The target is an anti-sigma factor antagonist from Acidobacteriota: MRARAMQASVRQSGNATIVDVVGDIDLENSPRLRKTLLEALRQAPRVIVNLQQVGYIDSSGIASLVEGLKESQTRKTRFILFGLSKAAREVFRLTRLIHVFEVYETEEQALAA

The starting design is a 63-residue minibinder: SSVFDTAYRLQLPVRRVVRRIYRAAAEAGGGEEAEEEARREVSILRRPQLIFVREILINYLSN

The site is largely helical. The target's Ser59, Ala63, Val66, Leu69, Val91 and Thr95 form a surface of small and nonpolar side chains, with Leu27 and Pro31 to one side and charged residues such as Glu28, Glu67, Lys70 and Glu90 around it. The binder lays two helices across this surface, the first by the target's Leu27 and Pro31, the second by its Val66 and Thr95.

All structures and binding effects described here are computed rather than measured. Each candidate carries substitutions in the binder and is compared with the reference, the best design up to that point.

## Candidate 1: Leu50Phe and Leu61Met

Leu50Phe with Leu61Met is predicted to impair binding severely. In the reference, Leu50 rests against the target's Ser59, Val91 and Thr95, and Leu61 against its Val66, Leu69 and Lys70. The candidate has no reliable bound pose. A bulkier ring or a more flexible chain may fit less well than leucine, but the two effects cannot be separated.

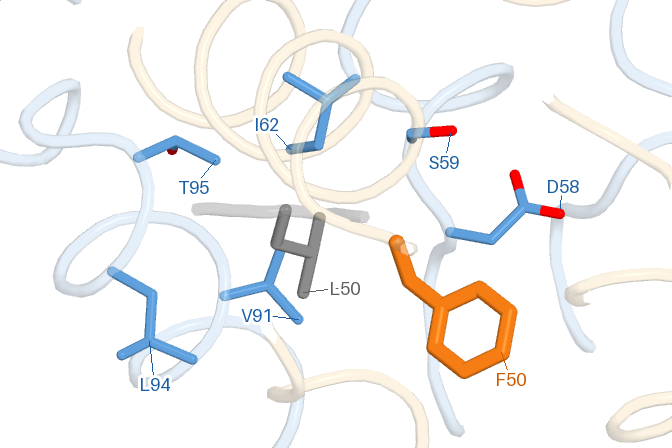
Leu50Phe overlaid on the reference pose, with the old side chain gray, the new one orange and target residues, including Ser59, Val91 and Thr95, blue. Each close-up shows one of several predicted models, with close polar atoms joined by dashes; the discussion ignores those that don't recur across predictions.

## Candidate 2: Tyr8Trp and Tyr60Lys

The pair Tyr8Trp and Tyr60Lys greatly underperforms in silico. Tyr8 covers the target's Leu27, Pro31 and Ser60, while Tyr60 lies along its Val66, Glu67 and Lys70. Tryptophan may crowd the first patch, and lysine would bring like charge toward the target's Lys70, but no dependable complex emerges to test either idea.

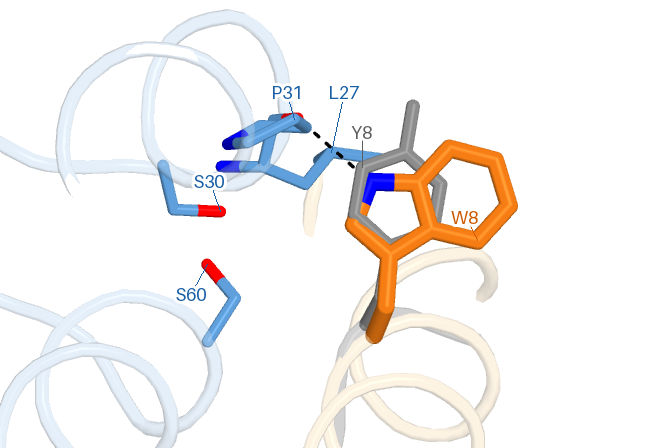
Tyr8Trp beside the target's Leu27, Ser30, Pro31 and Ser60.

## Candidate 3: Ile56Pro

Ile56Pro underperforms in silico by a wide margin. The binder's Ile56 makes no lasting contact with the target, yet the docking becomes uncertain. Proline lacks a backbone amide hydrogen and probably disrupts the second helix, which presents the neighbouring contact residues.

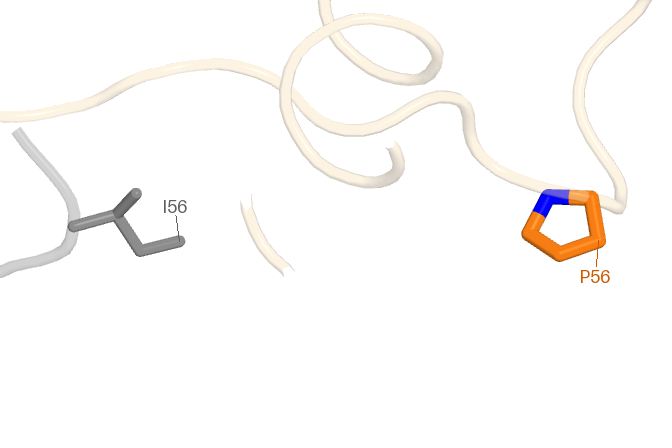
Ile56Pro overlaid on the reference pose, with no target residue near enough to draw.

## Candidate 4: Pro48Ala and Leu57Phe

Together, Pro48Ala and Leu57Phe are predicted to improve binding, and both are carried forward. Leu57 touches the target's Ala63 and Val66; phenylalanine also reaches its Ser59, Ile62, Thr95 and Leu97, apparently filling a mostly nonpolar hollow. Position 48 stays out of contact, though alanine may steady the helix, so either substitution could contribute. Elsewhere, the binder's Ser2 replaces Ser1 in hydrogen bonding to the target's Glu67, and Ala7 loses its hold on the target's Ser59.

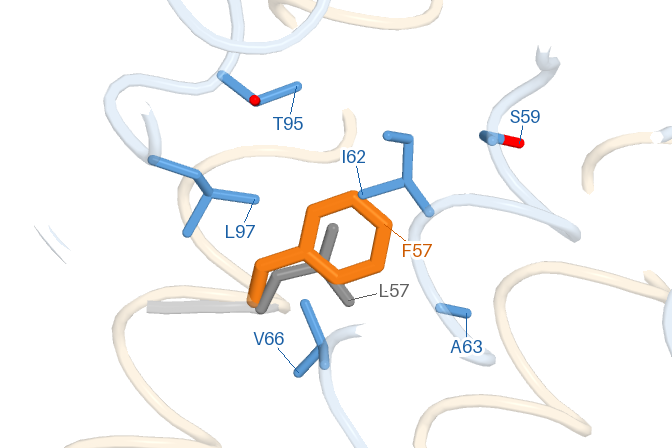
Leu57Phe among the target's Ile62, Ala63, Val66, Thr95 and Leu97.

## Candidate 5: Arg47Lys and Leu50Gln

With Arg47Lys and Leu50Gln, the design underperforms badly in silico. Arg47 forms a salt bridge with the target's Glu90, and Leu50 nestles against its Val91, Leu94 and Thr95. Lysine preserves the charge, whereas glutamine puts a polar amide into nonpolar packing. That makes glutamine the likelier cause, although it is not tested alone and no trustworthy pose results.

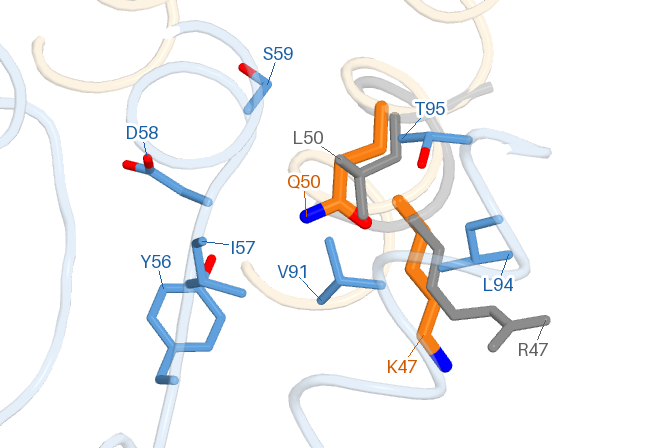
Leu50Gln and Arg47Lys with the target's Tyr56, Ser59, Val91, Leu94 and Thr95.

## Candidate 6: Leu61Phe

Leu61Phe alone is predicted to impair binding sharply. Leucine sits against the target's Val66 and Leu69, and with phenylalanine the binder cannot be placed with confidence. Both side chains are hydrophobic, so this position appears to select for size and shape.

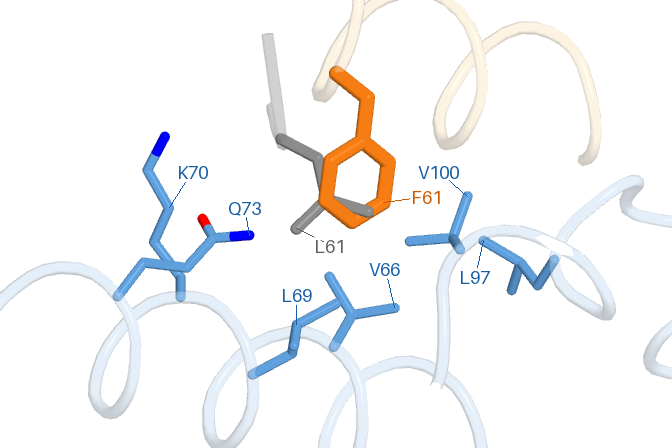
Leu61Phe near the target's Val66, Leu69, Lys70 and Leu97.

## Candidate 7: Arg15Tyr and Tyr60Trp

The combination of Arg15Tyr and Tyr60Trp underperforms in silico. Position 15 trades its salt bridge to the target's Glu28 for a hydrogen bond. Trp60 retains contact with the target's Val66 and a backbone hydrogen bond to its Lys70, but loses tyrosine's packing against Glu67 and Lys70. The binder's Gln11 and Asn63 also lose hydrogen bonds. A poorer fit at position 60 is plausible, though not isolated.

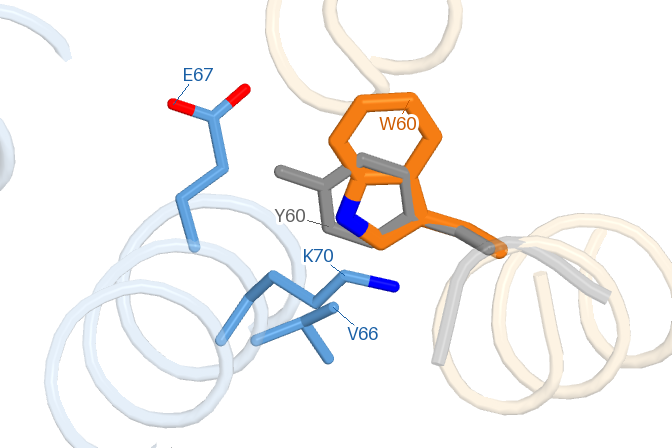
Tyr60Trp beside the target's Val66, Glu67 and Lys70.

## Candidate 8: Tyr22Trp and Leu61Lys

Tyr22Trp plus Leu61Lys is predicted to impair binding greatly, leaving no well-defined complex. The binder's Tyr22 has no steady partner, so suspicion falls on lysine, which would place a charge where leucine meets the target's nonpolar Val66 and Leu69.

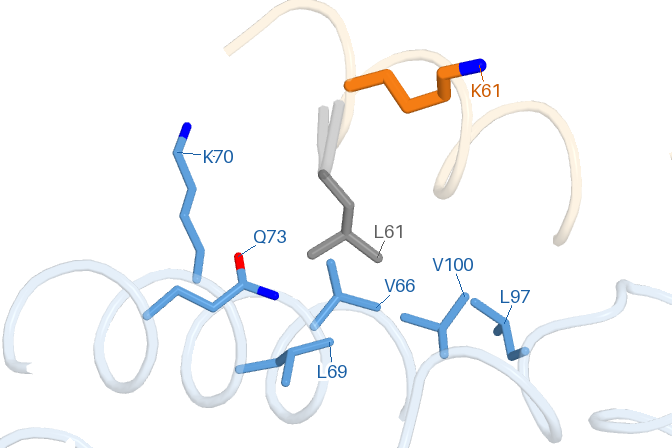
Leu61Lys near the target's Val66, Leu69 and Lys70.

## Candidate 9: Tyr8Val

Tyr8Val underperforms the reference in silico. Tyrosine spans the target's Leu27 and Pro31, whereas valine reaches only Leu27. The shorter side chain seems to leave part of this nonpolar patch uncovered.

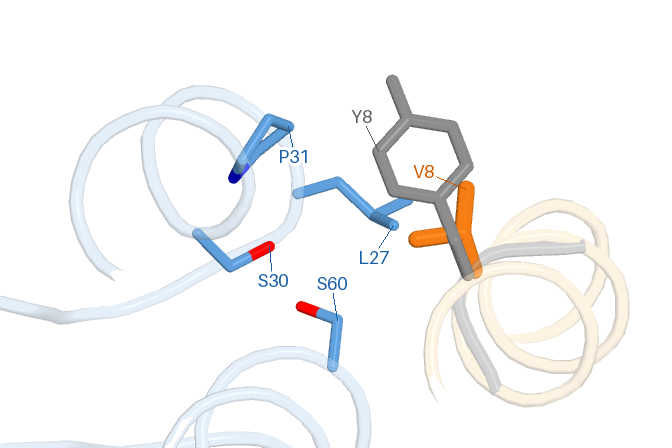
Tyr8Val with the target's Leu27, Ser30, Pro31 and Ser60.

## Candidate 10: Phe4Glu and Phe57Met

Introducing Phe4Glu and Phe57Met is predicted to impair binding heavily. Phe4 lies across the target's Ser30, Pro31, Arg34, Ala63 and Glu67, and Phe57 occupies the hollow by its Ile62 and Leu97. With one ring exchanged for a carboxylate and the other for a flexible chain, no convincing pose remains. Lost packing at either site could be responsible.

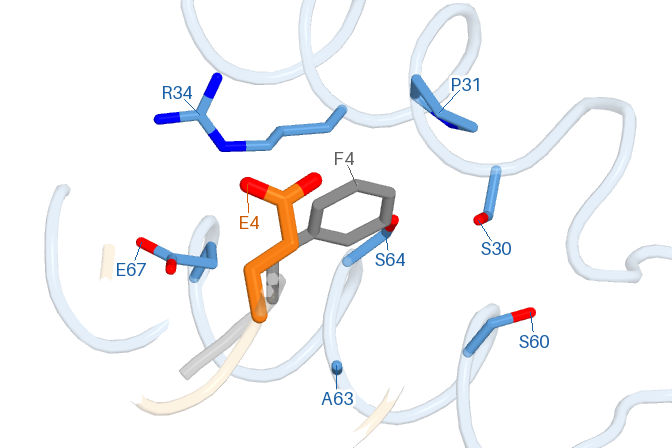
Phe4Glu among the target's Ser30, Pro31, Arg34, Ala63 and Glu67.

## Candidate 11: Phe4Leu

On its own, Phe4Leu underperforms in silico. Of the ring's partners on the target, leucine keeps only Glu67. The binder's Ser2 and Val3 let go of that glutamate, and its Tyr8 shifts from the target's Pro31 toward Ser60 and Ala63. The broad aromatic face thus appears to help seat the first helix.

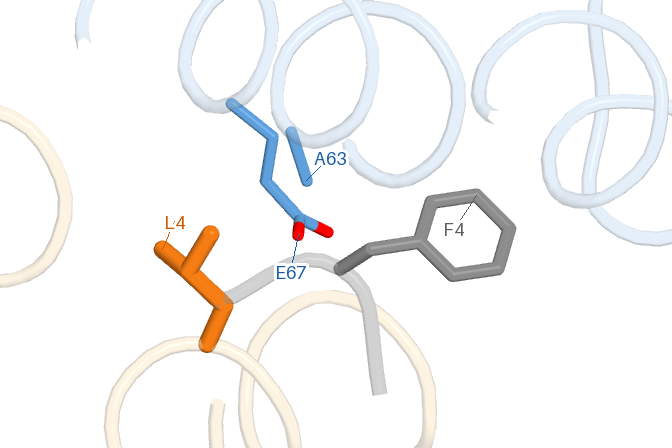
Phe4Leu by the target's Ala63 and Glu67, with the reference binder overlaid on the new pose.

## Candidate 12: Tyr8Glu

Tyr8Glu is predicted to impair binding drastically, and the bound arrangement becomes uncertain. A carboxylate is presumably a poor cover for the target's Leu27 and Pro31, where even valine preserves some nonpolar contact.

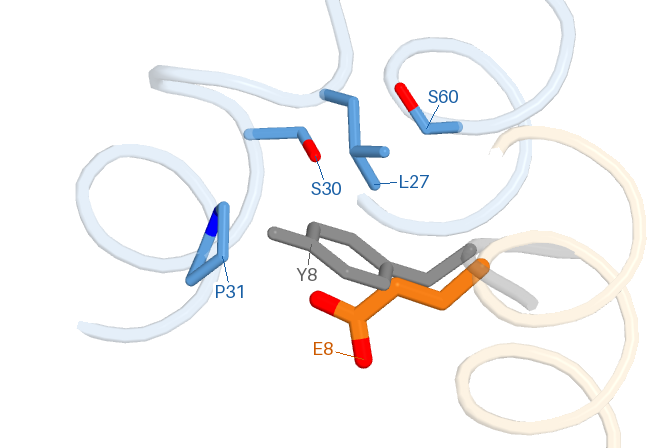
Tyr8Glu beside the target's Leu27, Ser30, Pro31 and Ser60.

## Candidate 13: Phe52Tyr

Phe52Tyr outperforms the reference in silico and is retained. Neither ring makes sustained contact with the target. The binder's Arg19 gains a salt bridge to the target's Glu28, while Gln11 loses a hydrogen bond to the target's Asp58. These indirect shifts do not clearly explain the gain.

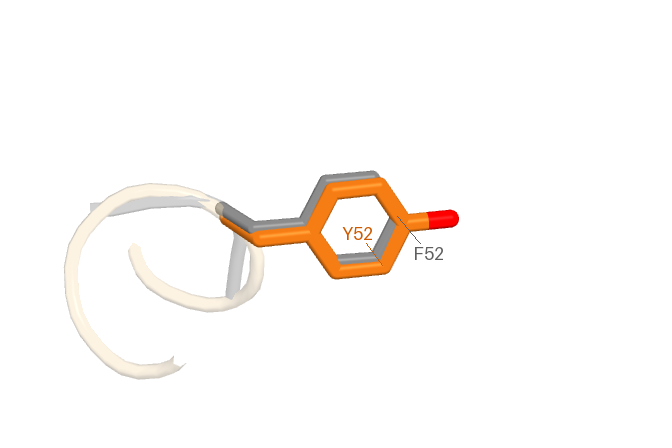
Phe52Tyr, with no target residue close enough to show.

## Candidate 14: Arg15Asp and Asn63Gln

Arg15Asp with Asn63Gln is predicted to improve binding, and the pair joins the reference. Asp15 still touches the target's Leu27, but gives up the salt bridge to its Glu28 and sits near its like-charged Asp58. Gln63 only grazes the target's Lys70, losing a backbone hydrogen bond. The binder's Arg19 also loses its salt bridge, while Phe4 gains contact with the target's Ser60. The contacts leave the improvement largely unexplained, but suggest that both bridges are dispensable.

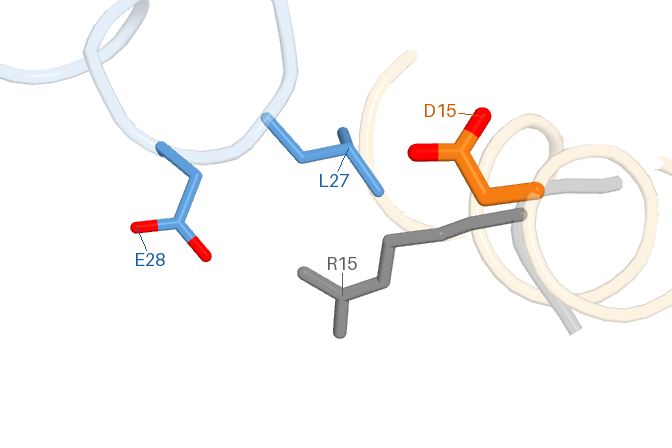
Arg15Asp next to the target's Leu27 and Glu28.

## Candidate 15: Ser1Asn and Leu61Gly

The design bearing Ser1Asn and Leu61Gly strongly underperforms in silico and has no settled pose. The binder's Ser1 lacks a steady contact in the reference, so glycine is the more probable cause. It removes the side chain facing the target's Val66 and Leu69 and may fray the helix end.

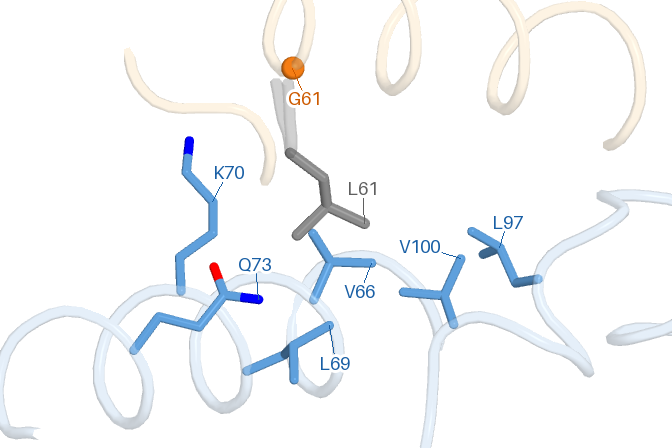
Leu61Gly near the target's Val66, Leu69, Lys70 and Leu97.

## Candidate 16: Ala7Val and Gln49Leu

Ala7Val and Gln49Leu together outperform the reference in silico, and both are kept. The original residues only brush the target. Val7 now presses against the target's Ser59 and Ala63, and Leu49 against Ser59, which the binder's Phe57 no longer touches. Added nonpolar bulk probably tightens the fit over these small residues, though neither substitution can be credited alone.

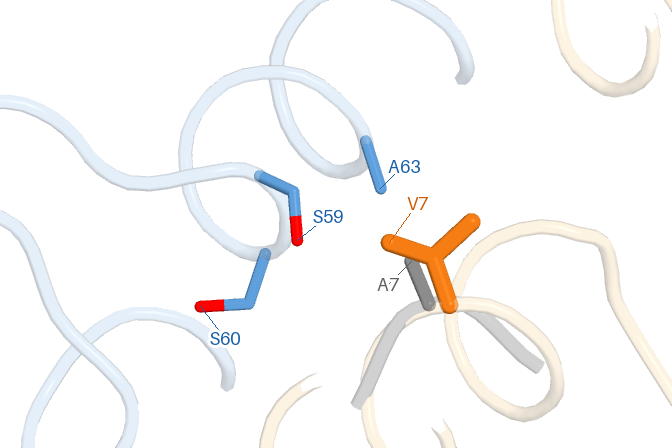
Ala7Val with the target's Ser59, Ser60 and Ala63.

## The final design

Candidate 16 is the best overall, far outperforming the starting design in silico with a confidently predicted interface. It carries Ala7Val, Arg15Asp, Pro48Ala, Gln49Leu, Phe52Tyr, Leu57Phe and Asn63Gln.

Its sequence is: SSVFDTVYRLQLPVDRVVRRIYRAAAEAGGGEEAEEEARREVSILRRALLIYVREIFINYLSQ

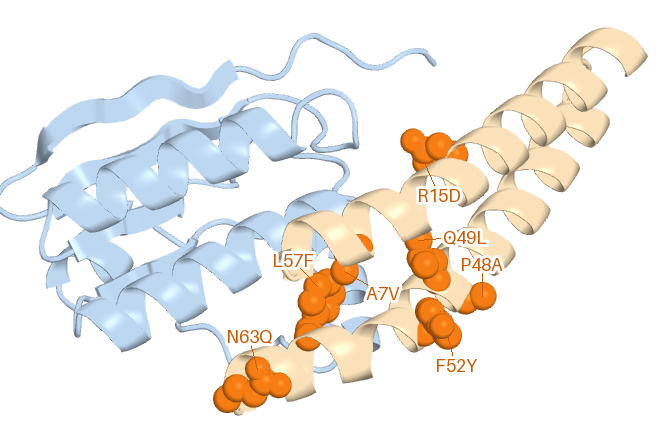
The final complex, with the target pale blue, the binder pale orange and side chains that differ from the start as orange spheres.

The predictions favor closely fitted nonpolar packing from both binder helices. On the first, they favor aromatic Phe4 and Tyr8 over the target's Pro31 and Leu27. On the second, they favor Phe57 in the hollow by the target's Ile62 and Leu97, flanked by Leu50, Tyr60 and Leu61. The binder's aliphatic Val7 and Leu49 close around the target's Ser59. Polar contacts complete the modelled interface, linking the binder's Gln11, Arg46 and Arg47 to the target's Ser59, Tyr56 and Glu90, respectively, although their individual worth is untested.

The same predictions argue against smaller or charged side chains at binder positions 4 and 8, and against proline at 56. Every candidate replacing Leu50 or Leu61 also fares far worse, even when the replacement is hydrophobic, so leucine remains the favored choice at both.